# Mutating a minibinder against a mycobacterial anti-sigma factor

An arginine stands on a helix of our target, an anti-sigma regulatory factor (Ser/Thr protein kinase) from Mycobacteriaceae, with a 67-residue minibinder modelled against it. All structures and binding changes here come from computation, not lab measurement.

Target: MIDSMPPAEVANAERFERFGLDADAEAVARVRQDFAGWLKRFFDLDSVRCSDLVLAINEALANSAEFAYVLADSPGTIDIEATHLADEQKLIVFISDRGTWRTPQTDPAPRTRGRGIPLMETLSDDYAIEKSADGTRVRMEWHGVGRT

Starting binder: SREHIVDRIILLIRIVDPDFSEEKAEEIKNYTPSQIEDYYVNLLKEFGIDPSKSIYMTLVVDFINEL

Backbone model:
């Protein structure tokens, strides 16, 4: 055991990590607020850009919390990790779950092409979504992110 | 700025309501924070979403608190 806080909750200038979050609204809201605080503490971002990053990661978190585990018998988990590459002024975020993003048949608010350009695509500088039998992993990047 | 925060809230509305119009978006730009919150609560209810369990509702509240 290290002589300080355990590494499971990491928030320093290079890393933000939260693993094993409950896939529910309370856990997502808390980690989103923690992430926003991390951004404001360490990076030279104005409030506009901070809100854009927070909105982008909220979209991935919401998909995992609301749609990934719809058919699962037990509560799922979400992982979020972010890395700041200072030499490249790049912020990379990964959000992972073990479910399959399912849109309910009767959900009146499905995202569609042409009207629902994903917020991740719109608000990040680069993104990718990898779906497999083992779950979904979202990667988002922002460029020009300097340290304070 | 208030203008940017409201634009972000409009994006959150469009996630829930795919038929949300530009005309309504222009109206909402003149809403007070309380009117925006009430609008979003009623929107979620119309689409069968419990506002007390909605991640999007929590984000709308966070944005309103930045105004």

That arginine is the target's Arg32. The binder's fourth helix lies against it, while its first helix reaches the target's Asp52 and Leu55. Each design mutates the best binder so far, called the reference, and is compared with it.

## Leu11 to Met, Asp62 to Pro

Leu11 grazes the target's Leu55, while Asp62 forms a salt bridge with its Arg32 and hydrogen-bonds to its Gln33. What effect is expected from Met and Pro?

Result: Much weaker predicted binding.

No reliable complex emerges. Proline removes the charge and may disturb the helix, though methionine could share the blame.

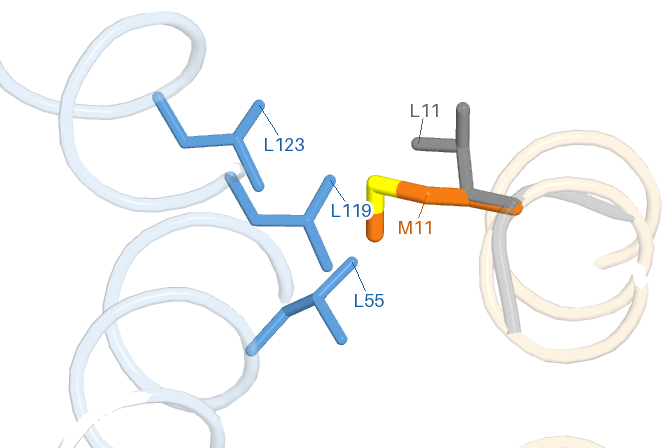
Leu11 to Met, overlaid on the reference pose near Leu55, Leu119 and Leu123, with the old side chain gray, the new orange and target residues blue. Throughout, dashed lines are the polar contacts of just the one model drawn; the description keeps to bonds found in a majority of the models.

## Phe47 to His

Phe47, in the third helix, has no consistent target contact. What does histidine do to binding?

Result: It is predicted to impair it severely.

The binder's placement becomes uncertain. Contacts don't explain this; perhaps phenylalanine supports the fold.

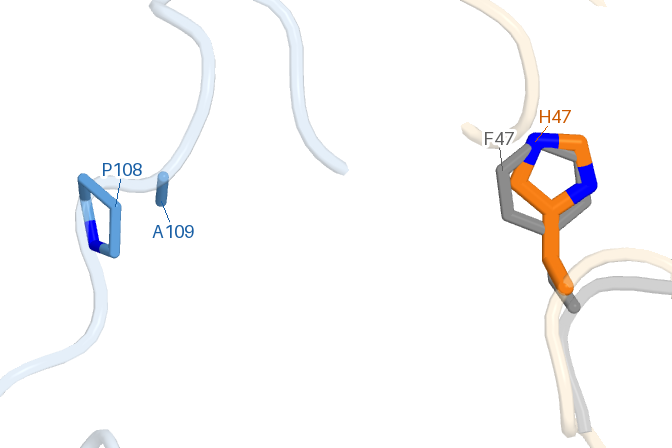
Phe47 to His, with the target's Pro108 and Ala109.

## Phe63 to Trp

Phe63, in the fourth helix, just brushes the target's Ser51. Would binding suffer with tryptophan?

Result: No, predicted binding improves, and this becomes the reference.

Trp63 rests against the target's Leu55, while the binder's Leu12 loses that contact. The larger ring probably covers this hydrophobic spot better.

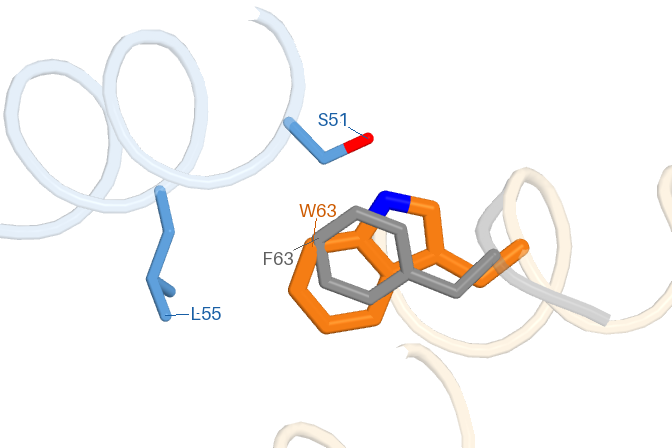
Phe63 to Trp, with the target's Ser51 and Leu55.

## Ser1 to Leu, Leu59 to Trp

Ser1 skims the target's Ser47, and Leu59 nestles against its Arg32 and Asn58. What is the outcome of enlarging both?

Result: A large predicted reduction in binding.

The model cannot place this binder convincingly. Tryptophan may be too bulky here, but neither mutation is tested alone.

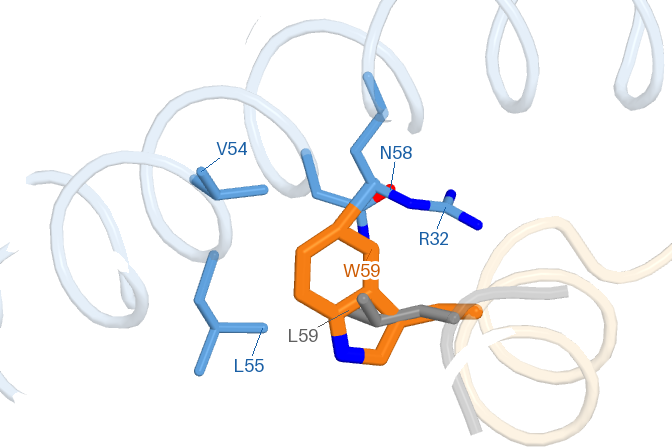
Leu59 to Trp, with the target's Arg32, Val54, Leu55 and Asn58.

## Thr58 to Ile, Asp62 to Gln

Thr58 touches the target's Ala29 and hydrogen-bonds to its Arg32, the salt-bridge partner of Asp62. Does this variant outperform the reference?

Result: No, it is predicted to fall far short.

No dependable binding mode appears. Losing both a hydroxyl and a negative charge probably leaves the arginine poorly partnered.

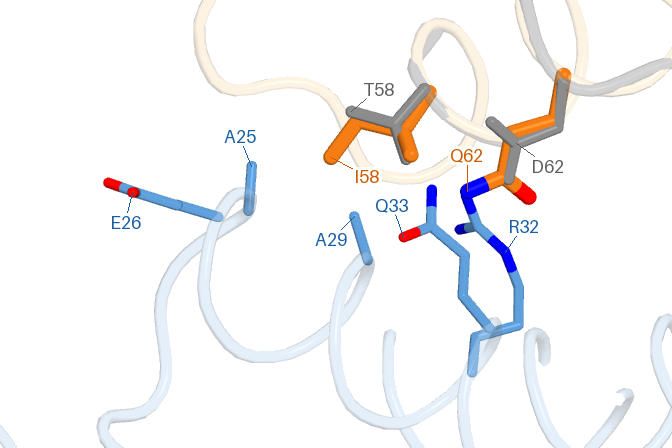
Thr58 to Ile and Asp62 to Gln, overlaid on the reference pose near the target's Ala29, Arg32 and Gln33.

## Arg8 to Ser, Tyr56 to Ile

Arg8 pairs with the target's Asp52 and leans on its Leu55; Tyr56 hydrogen-bonds to its Glu59. What should we expect from Ser and Ile?

Result: Binding is expected to diminish greatly.

The complex is left unresolved. Two target carboxylates stand to lose their partners, and either loss could matter.

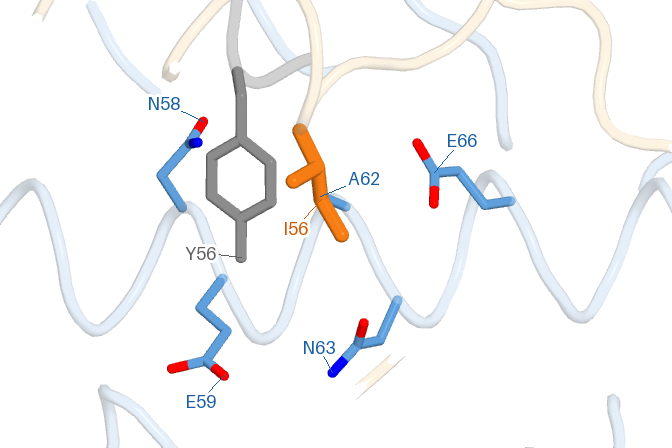
Tyr56 to Ile, with the target's Asn58, Glu59 and Ala62.

## His4 to Arg

His4 lies against the target's Val48 and hydrogen-bonds to its Asp52. How does arginine affect binding?

Result: It badly impairs predicted binding.

The model finds no trustworthy arrangement. Arginine might seem to suit an aspartate, but it may be too long here, or crowd the binder's Arg8.

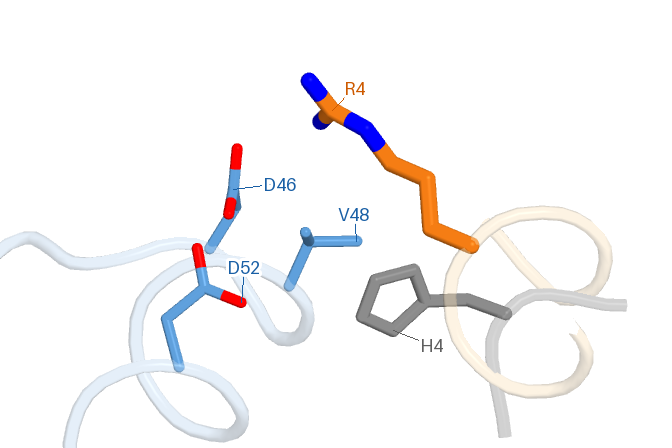
His4 to Arg, with the target's Asp46, Val48 and Asp52.

## Arg14 to Ser, Glu27 to Lys

Neither Arg14, in the first helix, nor Glu27, in the second, touches the target consistently. Would Ser and Lys hurt binding?

Result: No, predicted binding improves greatly, and both mutations carry forward.

The new residues also lack stable contacts. Elsewhere, the binder's Ser1 gains a backbone hydrogen bond to the target's Ser47, and Leu59 meets the target's Leu55. The effect seems indirect, perhaps through altered charge, and cannot be credited to either mutation alone.

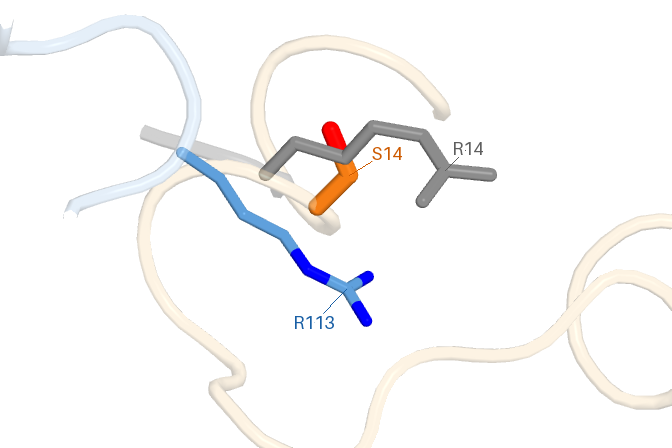
Arg14 to Ser, with the target's Arg113.

## Leu59 to Gln

Leu59 now sits among the target's Arg32, Leu55 and Asn58. What comes of glutamine?

Result: A steep reduction in predicted binding.

No credible complex forms in the model. Glutamine is similar in size but polar, suggesting that this spot needs hydrophobic packing.

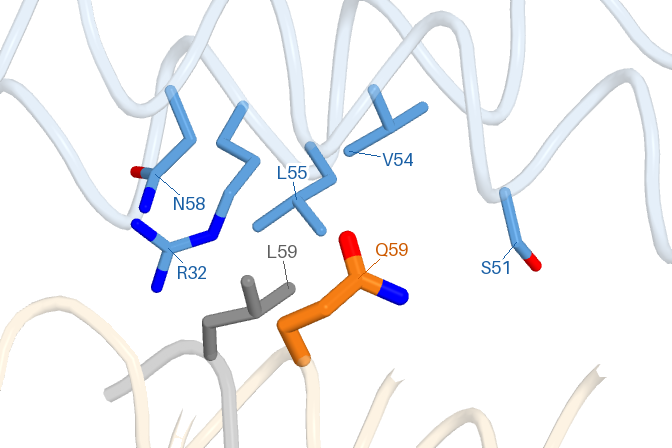
Leu59 to Gln, with the target's Arg32, Leu55 and Asn58.

## Leu59 to Glu

Glutamate replaces the same leucine, beside the target's Arg32. Does it beat the reference?

Result: No, its predicted binding is far worse.

Again the placement is unreliable. Any attraction to the arginine probably fails to repay burying a charge.

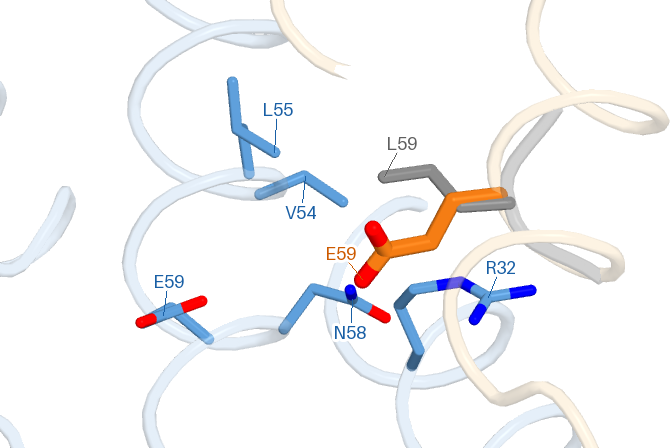
Leu59 to Glu, overlaid on the reference pose near the target's Arg32, Leu55 and Glu59.

## Ile15 to Tyr, Asp62 to Ser

Ile15 contacts the target's Gly114 and Arg115, while Asp62 holds its Arg32 and Gln33. What is expected of Tyr and Ser?

Result: Binding is expected to weaken.

Tyr15 lies against the target's Gly114 and Leu119, but Ser62 only grazes its Arg32. The lost salt bridge is a plausible cause, though tyrosine may contribute.

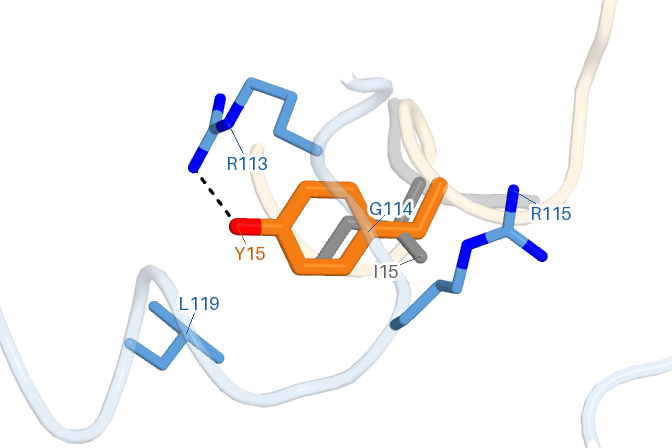
Ile15 to Tyr, with the target's Gly114, Arg115 and Leu119.

## Phe20 to Ala

Phe20 sits in a loop, without lasting target contact. What does alanine do to binding?

Result: It impairs predicted binding.

Ala20 makes no lasting contact either, so the interface offers no explanation. The ring may brace the binder itself.

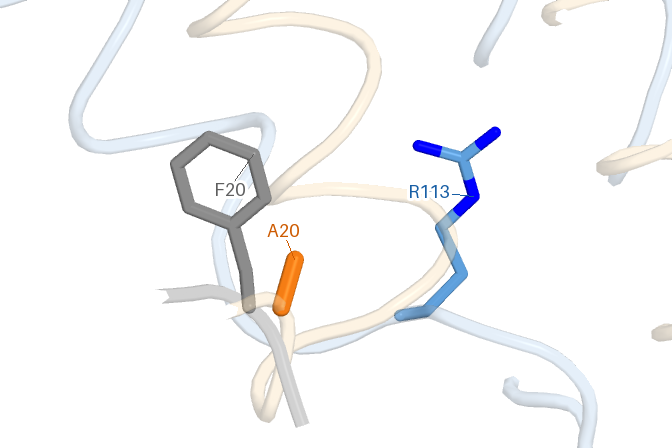
Phe20 to Ala, with the target's Arg113.

## Asp19 to Ser

Asp19, in that loop, lightly touches the target's Arg113. Would binding suffer with serine?

Result: No, predicted binding holds about steady, and the reference stays.

That touch disappears, as does the hydrogen bond from Tyr56 to the target's Glu59. Neither seems essential.

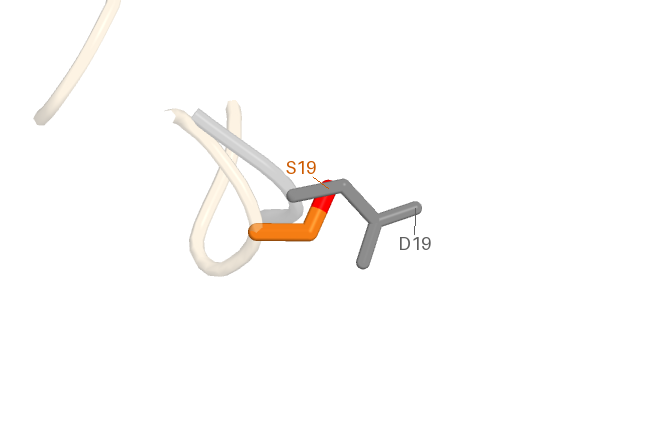
Asp19 to Ser, with no target residue close enough to draw.

## Arg8 to Ile, Asp17 to Asn

Arg8 bridges to the target's Asp52 and contacts its Leu55; the loop residue Asp17 brushes its Arg113. What follows from neutralizing both?

Result: A large drop in predicted binding.

Ile8 keeps the leucine contact without the salt bridge, and Asn17 has no regular partner. Packing also shifts around the binder's Tyr56, Leu59 and Trp63. Both designs that remove Arg8 fare badly, suggesting its charge matters, although each includes another mutation.

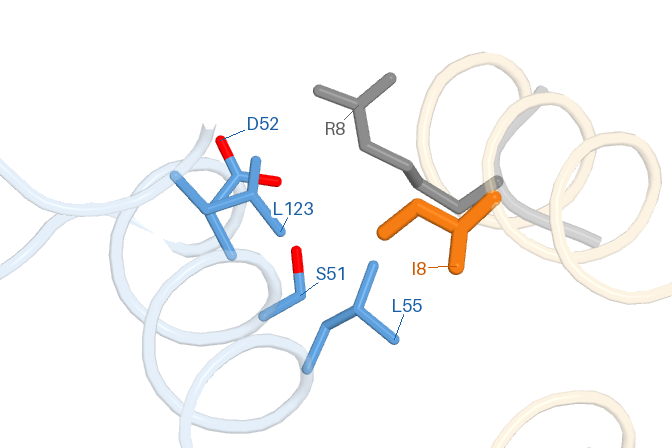
Arg8 to Ile, with the target's Ser51, Asp52 and Leu55.

## Ile55 to Pro

The binder's Ile55 fits among the target's Ala25, Val28, Ala62 and Glu66. Does proline outperform it?

Result: No, predicted binding is on par, so isoleucine stays.

Pro55 keeps those contacts and adds a backbone hydrogen bond to the target's Arg32, while Arg8 loses some packing and Tyr56 its hydrogen bond. Proline is probably tolerated because it is nonpolar and near the helix's start.

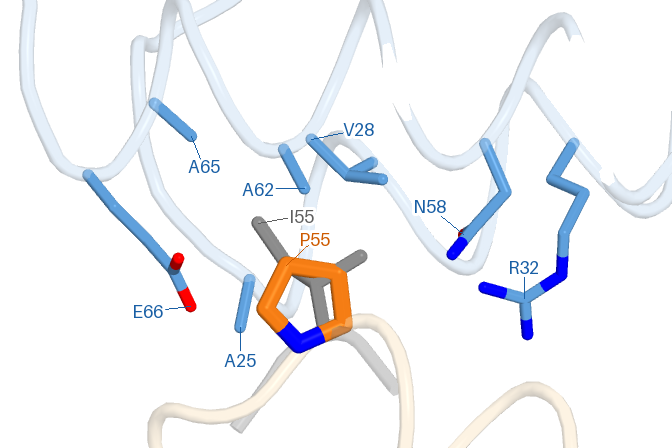
Ile55 to Pro, with the target's Ala25, Val28, Arg32, Ala62 and Glu66.

## Tyr56 to Arg

Tyr56 rests on the target's Glu59 and Ala62, hydrogen-bonding to the glutamate. What effect is expected from arginine?

Result: Enhanced predicted binding, and the mutation is kept.

Arg56 trades those contacts for a salt bridge with the target's Glu59. A positive charge probably suits this carboxylate better than a hydroxyl does.

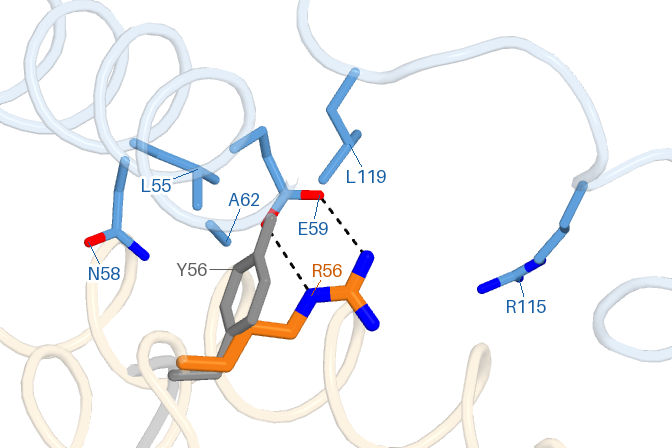
Tyr56 to Arg, with the target's Leu55, Glu59 and Ala62.

## What this target wants

The best design combines Arg14 to Ser, Glu27 to Lys, Tyr56 to Arg and Phe63 to Trp. Its interface is confidently modelled, and its predicted binding far exceeds the starting binder's.

Final binder: SREHIVDRIILLISIVDPDFSEEKAEKIKNYTPSQIEDYYVNLLKEFGIDPSKSIRMTLVVDWINEL

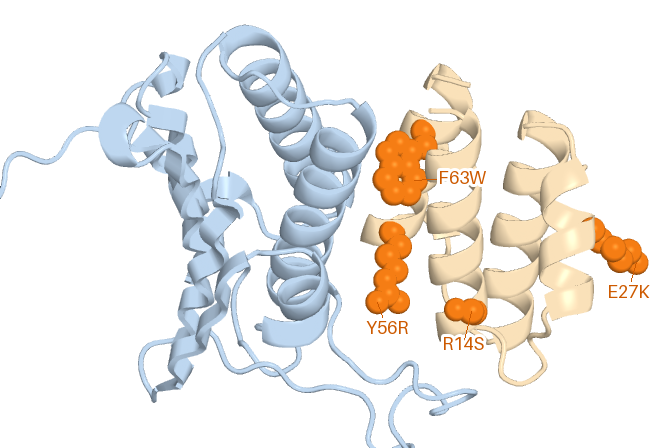
The final complex, with the target pale blue, the binder pale orange and mutated side chains as orange spheres.

The predictions favor hydrophobic packing flanked by matched charges. Binder Leu59 and Trp63 cover the target's Leu55, while Ile or Pro at binder position 55 fills the patch by the target's Val28. Around them, binder Thr58 and Asp62 engage the target's Arg32, His4 and Arg8 its Asp52, and Arg56 its Glu59, though the case for Arg8, Thr58 and Asp62 rests on paired mutations.

They disfavor polar side chains at binder position 59, possibly bulky ones too, and arginine at position 4. Away from the main contacts, they favor keeping the binder's Phe20 and Phe47, and taking Ser14 and Lys27 together.